Designing a minibinder against a UPF0033 domain-containing protein

The target is a UPF0033 domain-containing protein from Alphaproteobacteria.

Target sequence: MWNLDLTGLKCPLPTLKARKALNGAPAGKQVRILADDPMAAIDLPHFVAGSKHRLIESGRDGETLWFVIEAGGPPAPIDCPFDAVS

Starting binder sequence: SEEVELEVMFILLDIIPILQQIELLLEEGDSPEIRKKVRKYKKKVVKKVREAKRILRENGRSIKEFKEQLKDIAEFFKDEEEIYNLVKWLARN

Here is the predicted structure of the unmutated complex.
């Protein structure tokens, strides 16, 4: 399991760094992410839902949010017509 | 309202995967096909940034925080000069 401490960072940096780490991880690798920007509770699940990655579990410990995300492999081409581009 | 700020936040977040696609394309090579795709994606980023700025201005909101968020994105991509320069330019203008 990889650990990624993104506390102290504000939108969009937690999402940027999480996306980079997960897209570079082998399929099936679990990544544990910590963040304390309240917006991460919205933007990290949103990113995962539109990806090949899978949210295994998440929670909060005080002001710190934590996520365990399983990498789904390299990203699909963005020309997927539905969700990313109008 | 808070709906304006959320709409702008989602536009900002939609830019990120486009920039990462540009990064991946530039790492793959410099063929005419790659250059054409990069140009197309850059245009999409410009359109989205201008739309977010327009929404903020039309609703009487400052663009200062949005500019700071763009600067943070640019610094994240600082090792890829084409992306860095594009996003920095968009933050300034």
């Amino acid at each position: 399991m990889w650990n990624l401490d993104l506390t102290g960072l504000k939108c969009p940096l937690p999402t940027l760094k999480a996306r980079k780490a997960l897209n570079g991880a082998p399929a099936g690798k679990q990544v544990r992410i910590l963040a304390d920007d309240p917006m991460a509770a919205i933007d990290l699940p949103h990113f995962v839902a539109g990806s090949k990655h899978r949210l295994i579990e998440s929670g909060r410990d005080g002001e710190t949010l934590w996520f365990v995300i399983e990498a789904g492999g390299p990203p699909a081409p963005i020309d997927c017509p539905f969700d990313a581009v109008s | 309202s808070e709906e304006v700020e959320l709409e702008v936040m989602f536009i900002l977040l939609d830019i990120i995967p486009i920039l990462q696609q540009i990064e991946l394309l530039l790492e793959e090579g410099d063929s005419p096909e790659i250059r054409k795709k990069v140009r197309k994606y850059k245009k999409k980023v410009v359109k989205k940034v201008r739309e977010a700025k327009r929404i903020l201005r039309e609703n009487g909101r400052s663009i200062k925080e949005f500019k700071e968020q763009l600067k943070d994105i640019a610094e994240f991509f600082k090792d890829e000069e084409e992306i860095y320069n594009l996003v920095k330019w968009l933050a300034r203008n």

Every structure described here, and every gain, loss or lack of change, is a computational estimate rather than a measurement.

1. Q: What follows from changing D to L at position 72, in the binder's third helix?
A: Predicted affinity is about the same. D72 rests against target L13, and L72 does likewise. A hydrophobic side chain might seem the better partner for leucine, but it finds no additional contact. The starting design remains the parent sequence.

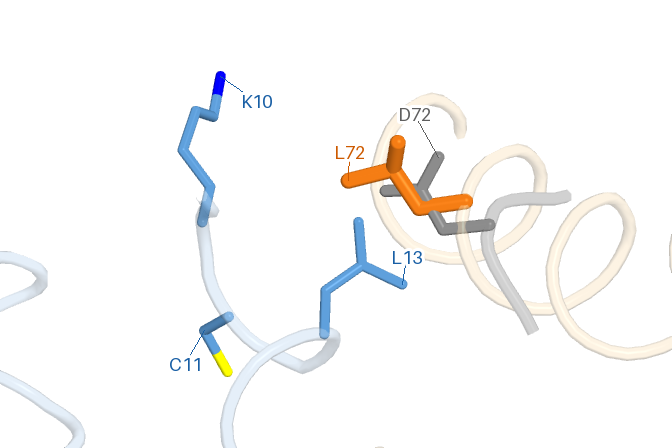
D to L at binder position 72 near target K10, C11 and L13, with the old side chain gray, the new one orange and target residues blue. Each close-up shows one of several predicted models, with close polar atoms joined by dashes; the discussion ignores those that don't recur across predictions.

2. Q: How does the binder fare with M to F at position 9, in helix 1, and Q to L at position 69, in helix 3?
A: There is a large predicted loss. In the parent sequence, M9 lies against target C11 and M39, and Q69 against target P12. The mutant cannot be placed reliably on the target, and neither substitution can be blamed alone. Both are dropped.

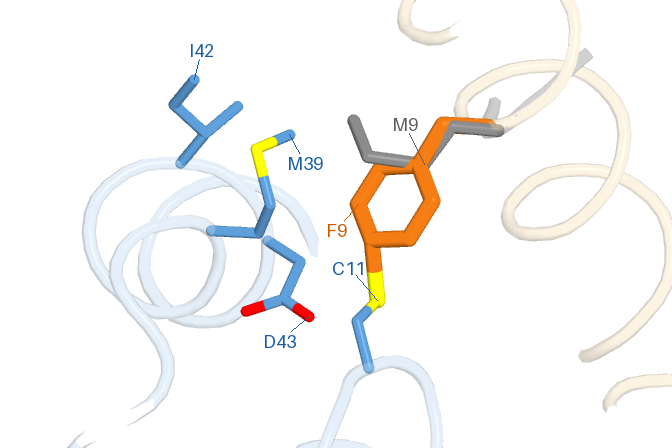
M to F at binder position 9, with target C11, M39, I42 and D43.

3. Q: What is the effect of F to W at position 76, in helix 3?
A: It is expected to reduce affinity. Binder F76 sits against target L16, K17 and K20, where the lysines can offer a ring their long hydrocarbon stems. The larger indole may fit this surface less well, although the modelled complex is too uncertain to show how. F76 stays.

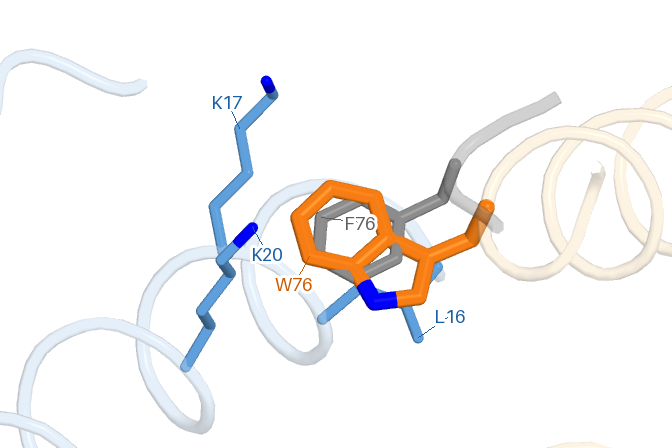
F to W at binder position 76, beside target L16, K17 and K20.

4. Q: What does I to T at position 16, in helix 1, do?
A: Predicted affinity is lower. Binder I16 makes a hydrophobic contact with target L16. Threonine is smaller and more polar, so it plausibly covers that leucine poorly, but no dependable arrangement emerges for the mutant. The parent sequence is kept.

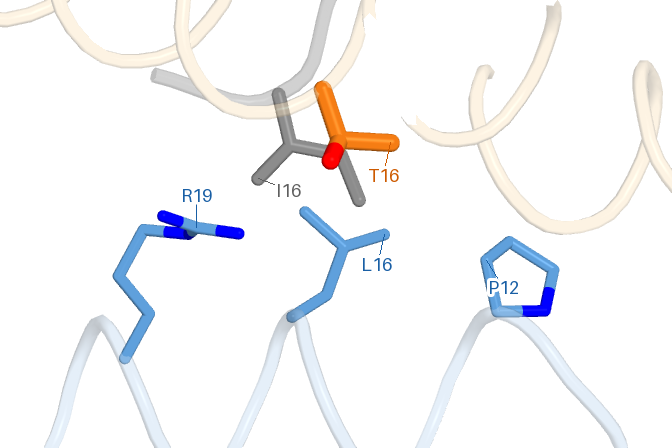
I to T at binder position 16, with target P12, L16 and R19.

5. Q: And what about I to Y at position 16?
A: This is expected to reduce affinity greatly. The contact between binder I16 and target L16 gives way to a complex whose geometry is unresolved. Taken with the threonine mutant, this suggests that the site prefers a medium-sized hydrophobic side chain to either a small polar one or a bulky ring. I16 is retained.

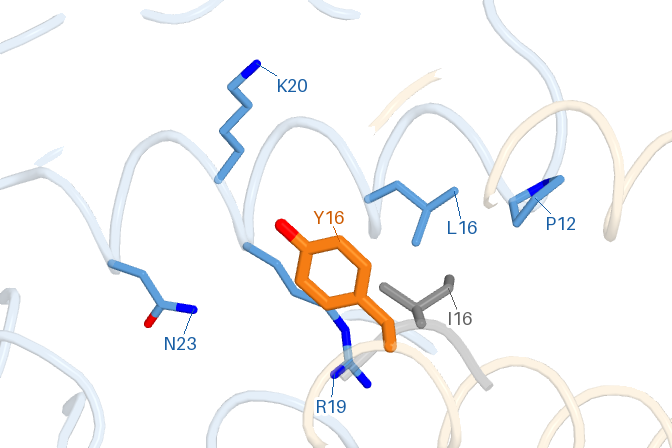
I to Y at binder position 16, among target P12, L16, R19, K20 and N23.

6. Q: What comes of I to F at position 18, in helix 1?
A: Predicted affinity hardly moves. Binder I18 only grazes target I78, and F18 has no lasting contact with the target, so the extra hydrophobic surface apparently goes unused. The substitution is not carried forward.

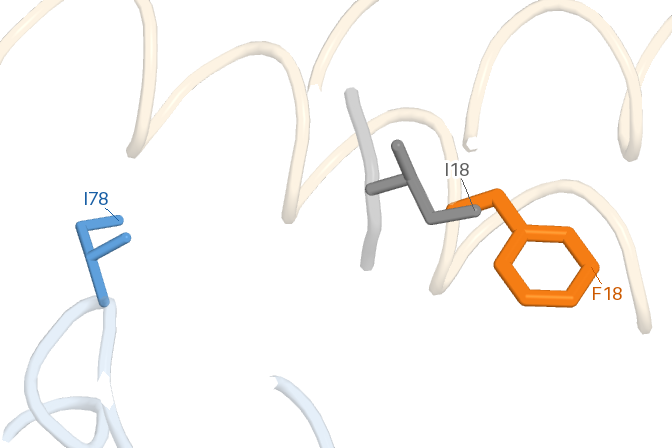
I to F at binder position 18, near target I78.

7. Q: What happens when P to R at position 17, in helix 1, accompanies F to L at position 76?
A: Predicted affinity is far lower. Binder P17 normally lies against target R19, and binder F76 against target L16, K17 and K20, while the mutant has no trustworthy placement. The new arginine could repel target R19, and leucine could cover less surface than the ring, but these possibilities cannot be separated. Neither substitution is kept.

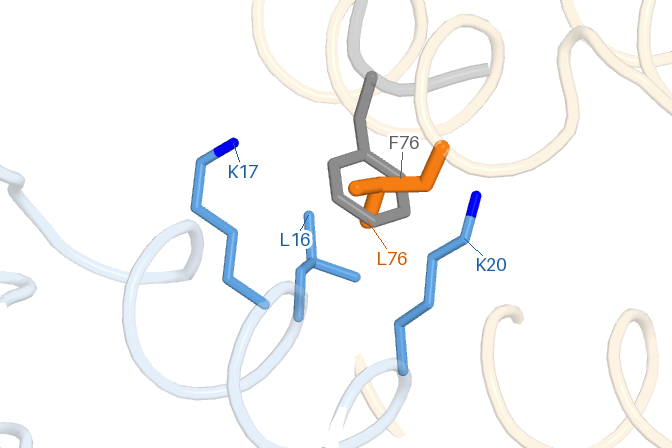
F to L at binder position 76, with target L16, K17 and K20.

8. Q: How does F to L at position 10, in helix 1, compare with the parent sequence?
A: The predicted effect is neutral. Binder F10 touches target I42 and H46, whereas L10 keeps only H46. Meanwhile binder L6 picks up target I42, and binder P17 reaches target F82, which may compensate for the smaller side chain. F10 remains.

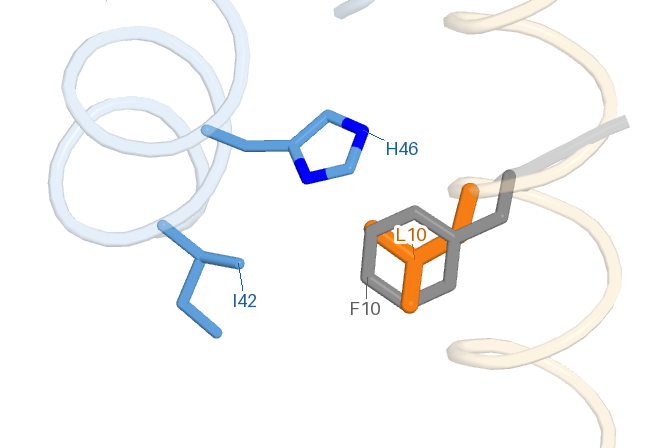
F to L at binder position 10, beside target I42 and H46.

9. Q: What is the result of M to H at position 9?
A: It is expected to enhance affinity. Like methionine, H9 nestles against target C11 and M39, but it also forms a hydrogen bond to target D43. A compact ring with a hydrogen-bond donor seems well suited to a site that mixes sulfur-containing side chains with a carboxylate, even though binder F10 loses its contact with target I42. This mutant becomes the parent sequence.

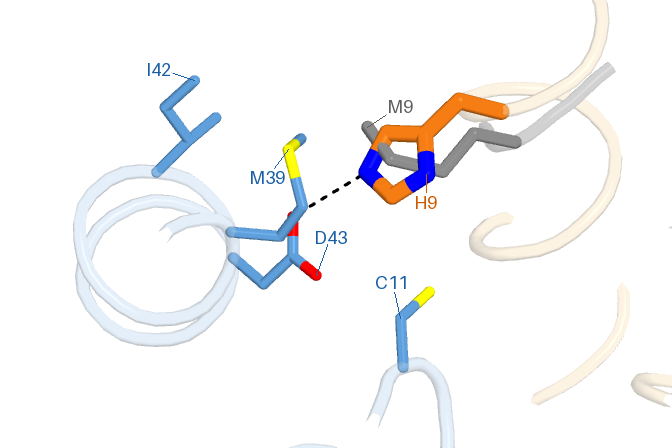
M to H at binder position 9, with target C11, M39, I42 and D43.

10. Q: What follows from H to Y at position 9?
A: The predicted loss is large. H9 combines packing against target C11 and M39 with its bond to target D43, while the tyrosine mutant settles into no credible arrangement. Tyrosine can also donate a hydrogen bond, but it may be too long and bulky to do so here. H9 stays.

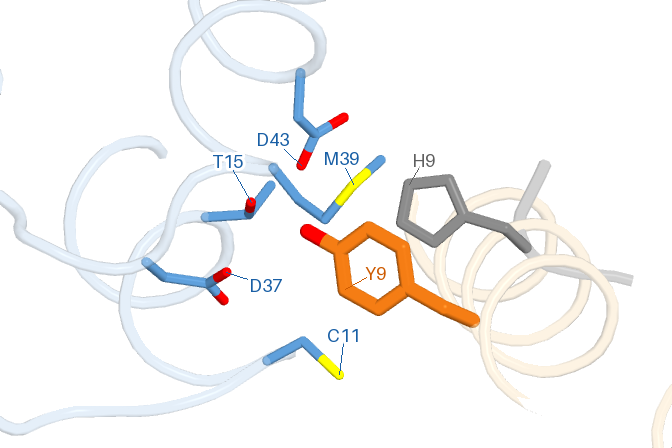
H to Y at binder position 9, among target C11, T15, D37, M39 and D43.

11. Q: How does the binder respond to L to F at position 13, in helix 1?
A: Predicted affinity is lower. Binder L13 touches target D43, and F13 extends this to target C11, P12 and T15. However, binder P17 loses target R19, and binder I73 loses target L16. The ring may gain its own contacts by pushing other parts of the interface apart. The parent sequence keeps L13.

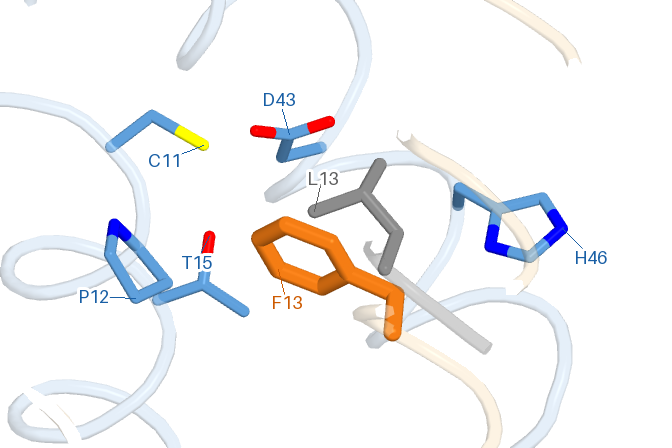
L to F at binder position 13, with target C11, P12, T15, D43 and H46.

12. Q: With binder H9 in place, what does F to W at position 76 do?
A: It again brings a predicted loss. W76 meets target L16, K17 and K20, just as F76 does, but binder I73 loses contact with target L16. The indole gains no new partner and may hold its neighbor away from the surface. F76 is retained.

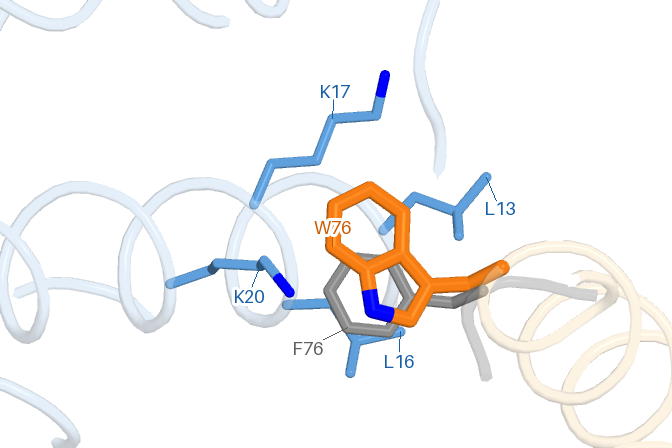
F to W at binder position 76, near target L13, L16, K17 and K20.

13. Q: What is the combined effect of Q to E at position 20 and Q to N at position 21, both in helix 1?
A: Predicted affinity is much higher. Binder Q20 rests against target R19, whereas E20 forms a salt bridge with it. Binder Q21 only brushes target I78, N21 has no stable contact, and binder I73 loses target L16. Pairing opposite charges is the likeliest explanation, although neither substitution is tested alone. Both enter the parent sequence, alongside H9.

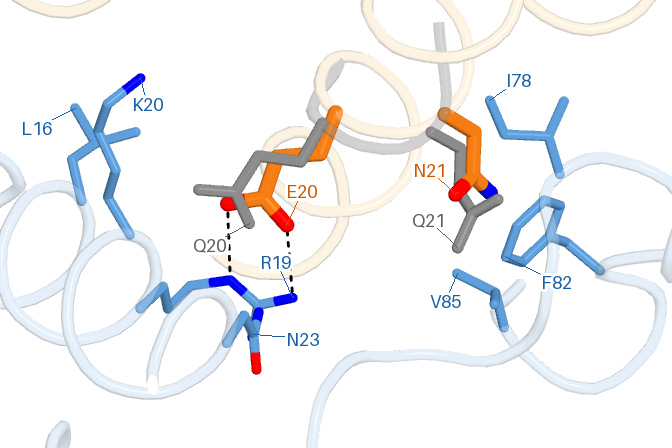
Q to E at binder position 20 and Q to N at position 21, with target residues including R19, K20, N23 and I78.

14. Q: What comes of N to E at position 21?
A: No appreciable change in affinity is predicted. Unlike N21, E21 lies against target I78, but the binder shifts on the target and its L24 loses that same isoleucine. One contact appears to be traded for another. N21 stays.

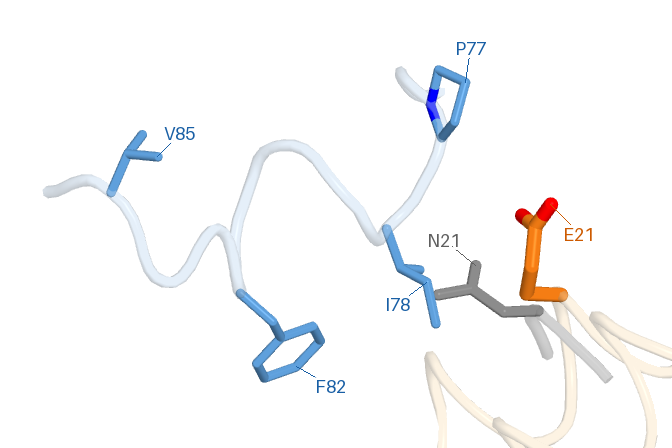
N to E at binder position 21, beside target P77, I78, F82 and V85.

15. Q: How does I to V at position 73, in helix 3, fare?
A: Predicted affinity is essentially unchanged. Binder I73 sits against target P12, while the shorter V73 only skims target P12 and L16. A new contact between binder Y41 and target I78 may offset the looser fit. The parent sequence keeps I73.

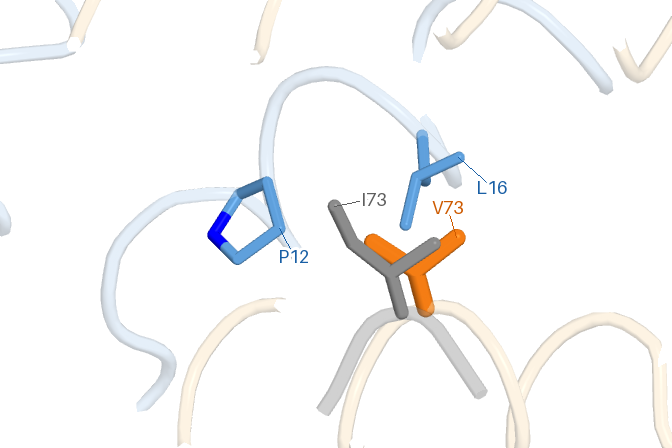
I to V at binder position 73, with target P12 and L16.

16. Q: What does L to Y at position 25, in helix 1, do?
A: It is expected to leave affinity about where it is. Binder L25 scarcely reaches target I78, whereas Y25 lies against target P77 and hydrogen-bonds to the backbone of I78. Binder L24 loses its own contact with target I78, perhaps cancelling the benefit. L25 remains.

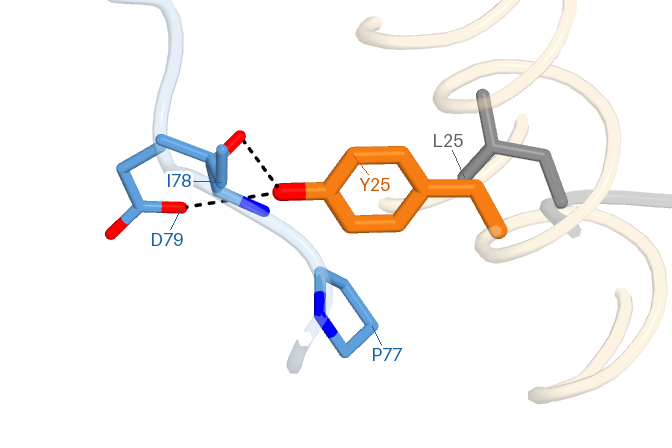
L to Y at binder position 25, near target P77, I78 and D79.

17. Q: What happens with Y to N at position 41, in helix 2?
A: There is a predicted gain. Y41 has no persistent target contact in the parent sequence, but N41 hydrogen-bonds to the backbone of target D79 and touches target C80. Binder P17 and I18 now meet target F82 and P81, respectively, and binder N21 bonds to the backbone of target I78. In exchange, binder L12 and L24 lose target P12 and I78. The small amide may let this target loop settle closer. N41 is carried forward.

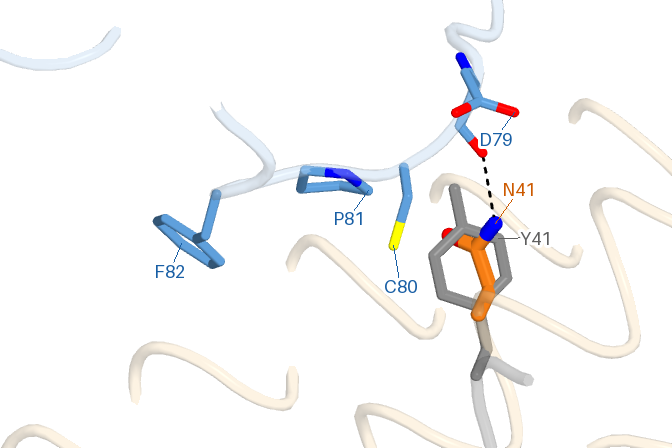
Y to N at binder position 41, with target D79, C80, P81 and F82.

The best design overall combines M to H at position 9, Q to E at position 20, Q to N at position 21 and Y to N at position 41. Its predicted affinity is far higher than that of the starting design, and its interface is modelled with confidence.

Final binder sequence: SEEVELEVHFILLDIIPILENIELLLEEGDSPEIRKKVRKNKKKVVKKVREAKRILRENGRSIKEFKEQLKDIAEFFKDEEEIYNLVKWLARN

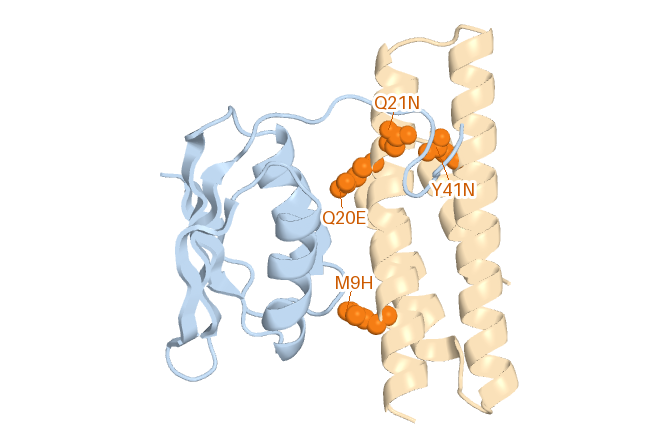
The whole final complex, with the target pale blue, the binder pale orange and side chains that differ from the start as orange spheres.

Against this target, the predictions favor well-placed polar groups around closely fitting hydrophobic contacts. On binder helix 1, they favor histidine at position 9, which touches target C11 and M39 while bonding to D43, and medium-sized aliphatic side chains at positions 13 and 16. An acid at position 20 complements target R19, although its predicted benefit is seen only together with binder N21. On helix 3, phenylalanine is the preferred residue tried at position 76, against target L16, K17 and K20.

The target loop from P75 to D83 appears to suit a small amide at binder position 41 that can bond to its backbone. In the final model, binder N21 and K44 also bond to that backbone, and binder K40 pairs with target D79 and D83.

Binder positions 10, 18, 21, 25, 72 and 73 tolerate the single substitutions tried, without predicted benefit. The predictions argue against tyrosine at 9 or 16, threonine at 16, phenylalanine at 13 and tryptophan at 76, as well as the binder pairs F9 with L69 and R17 with L76. Overall, they favor matching the target's charges and hydrogen-bonding groups over adding aromatic bulk.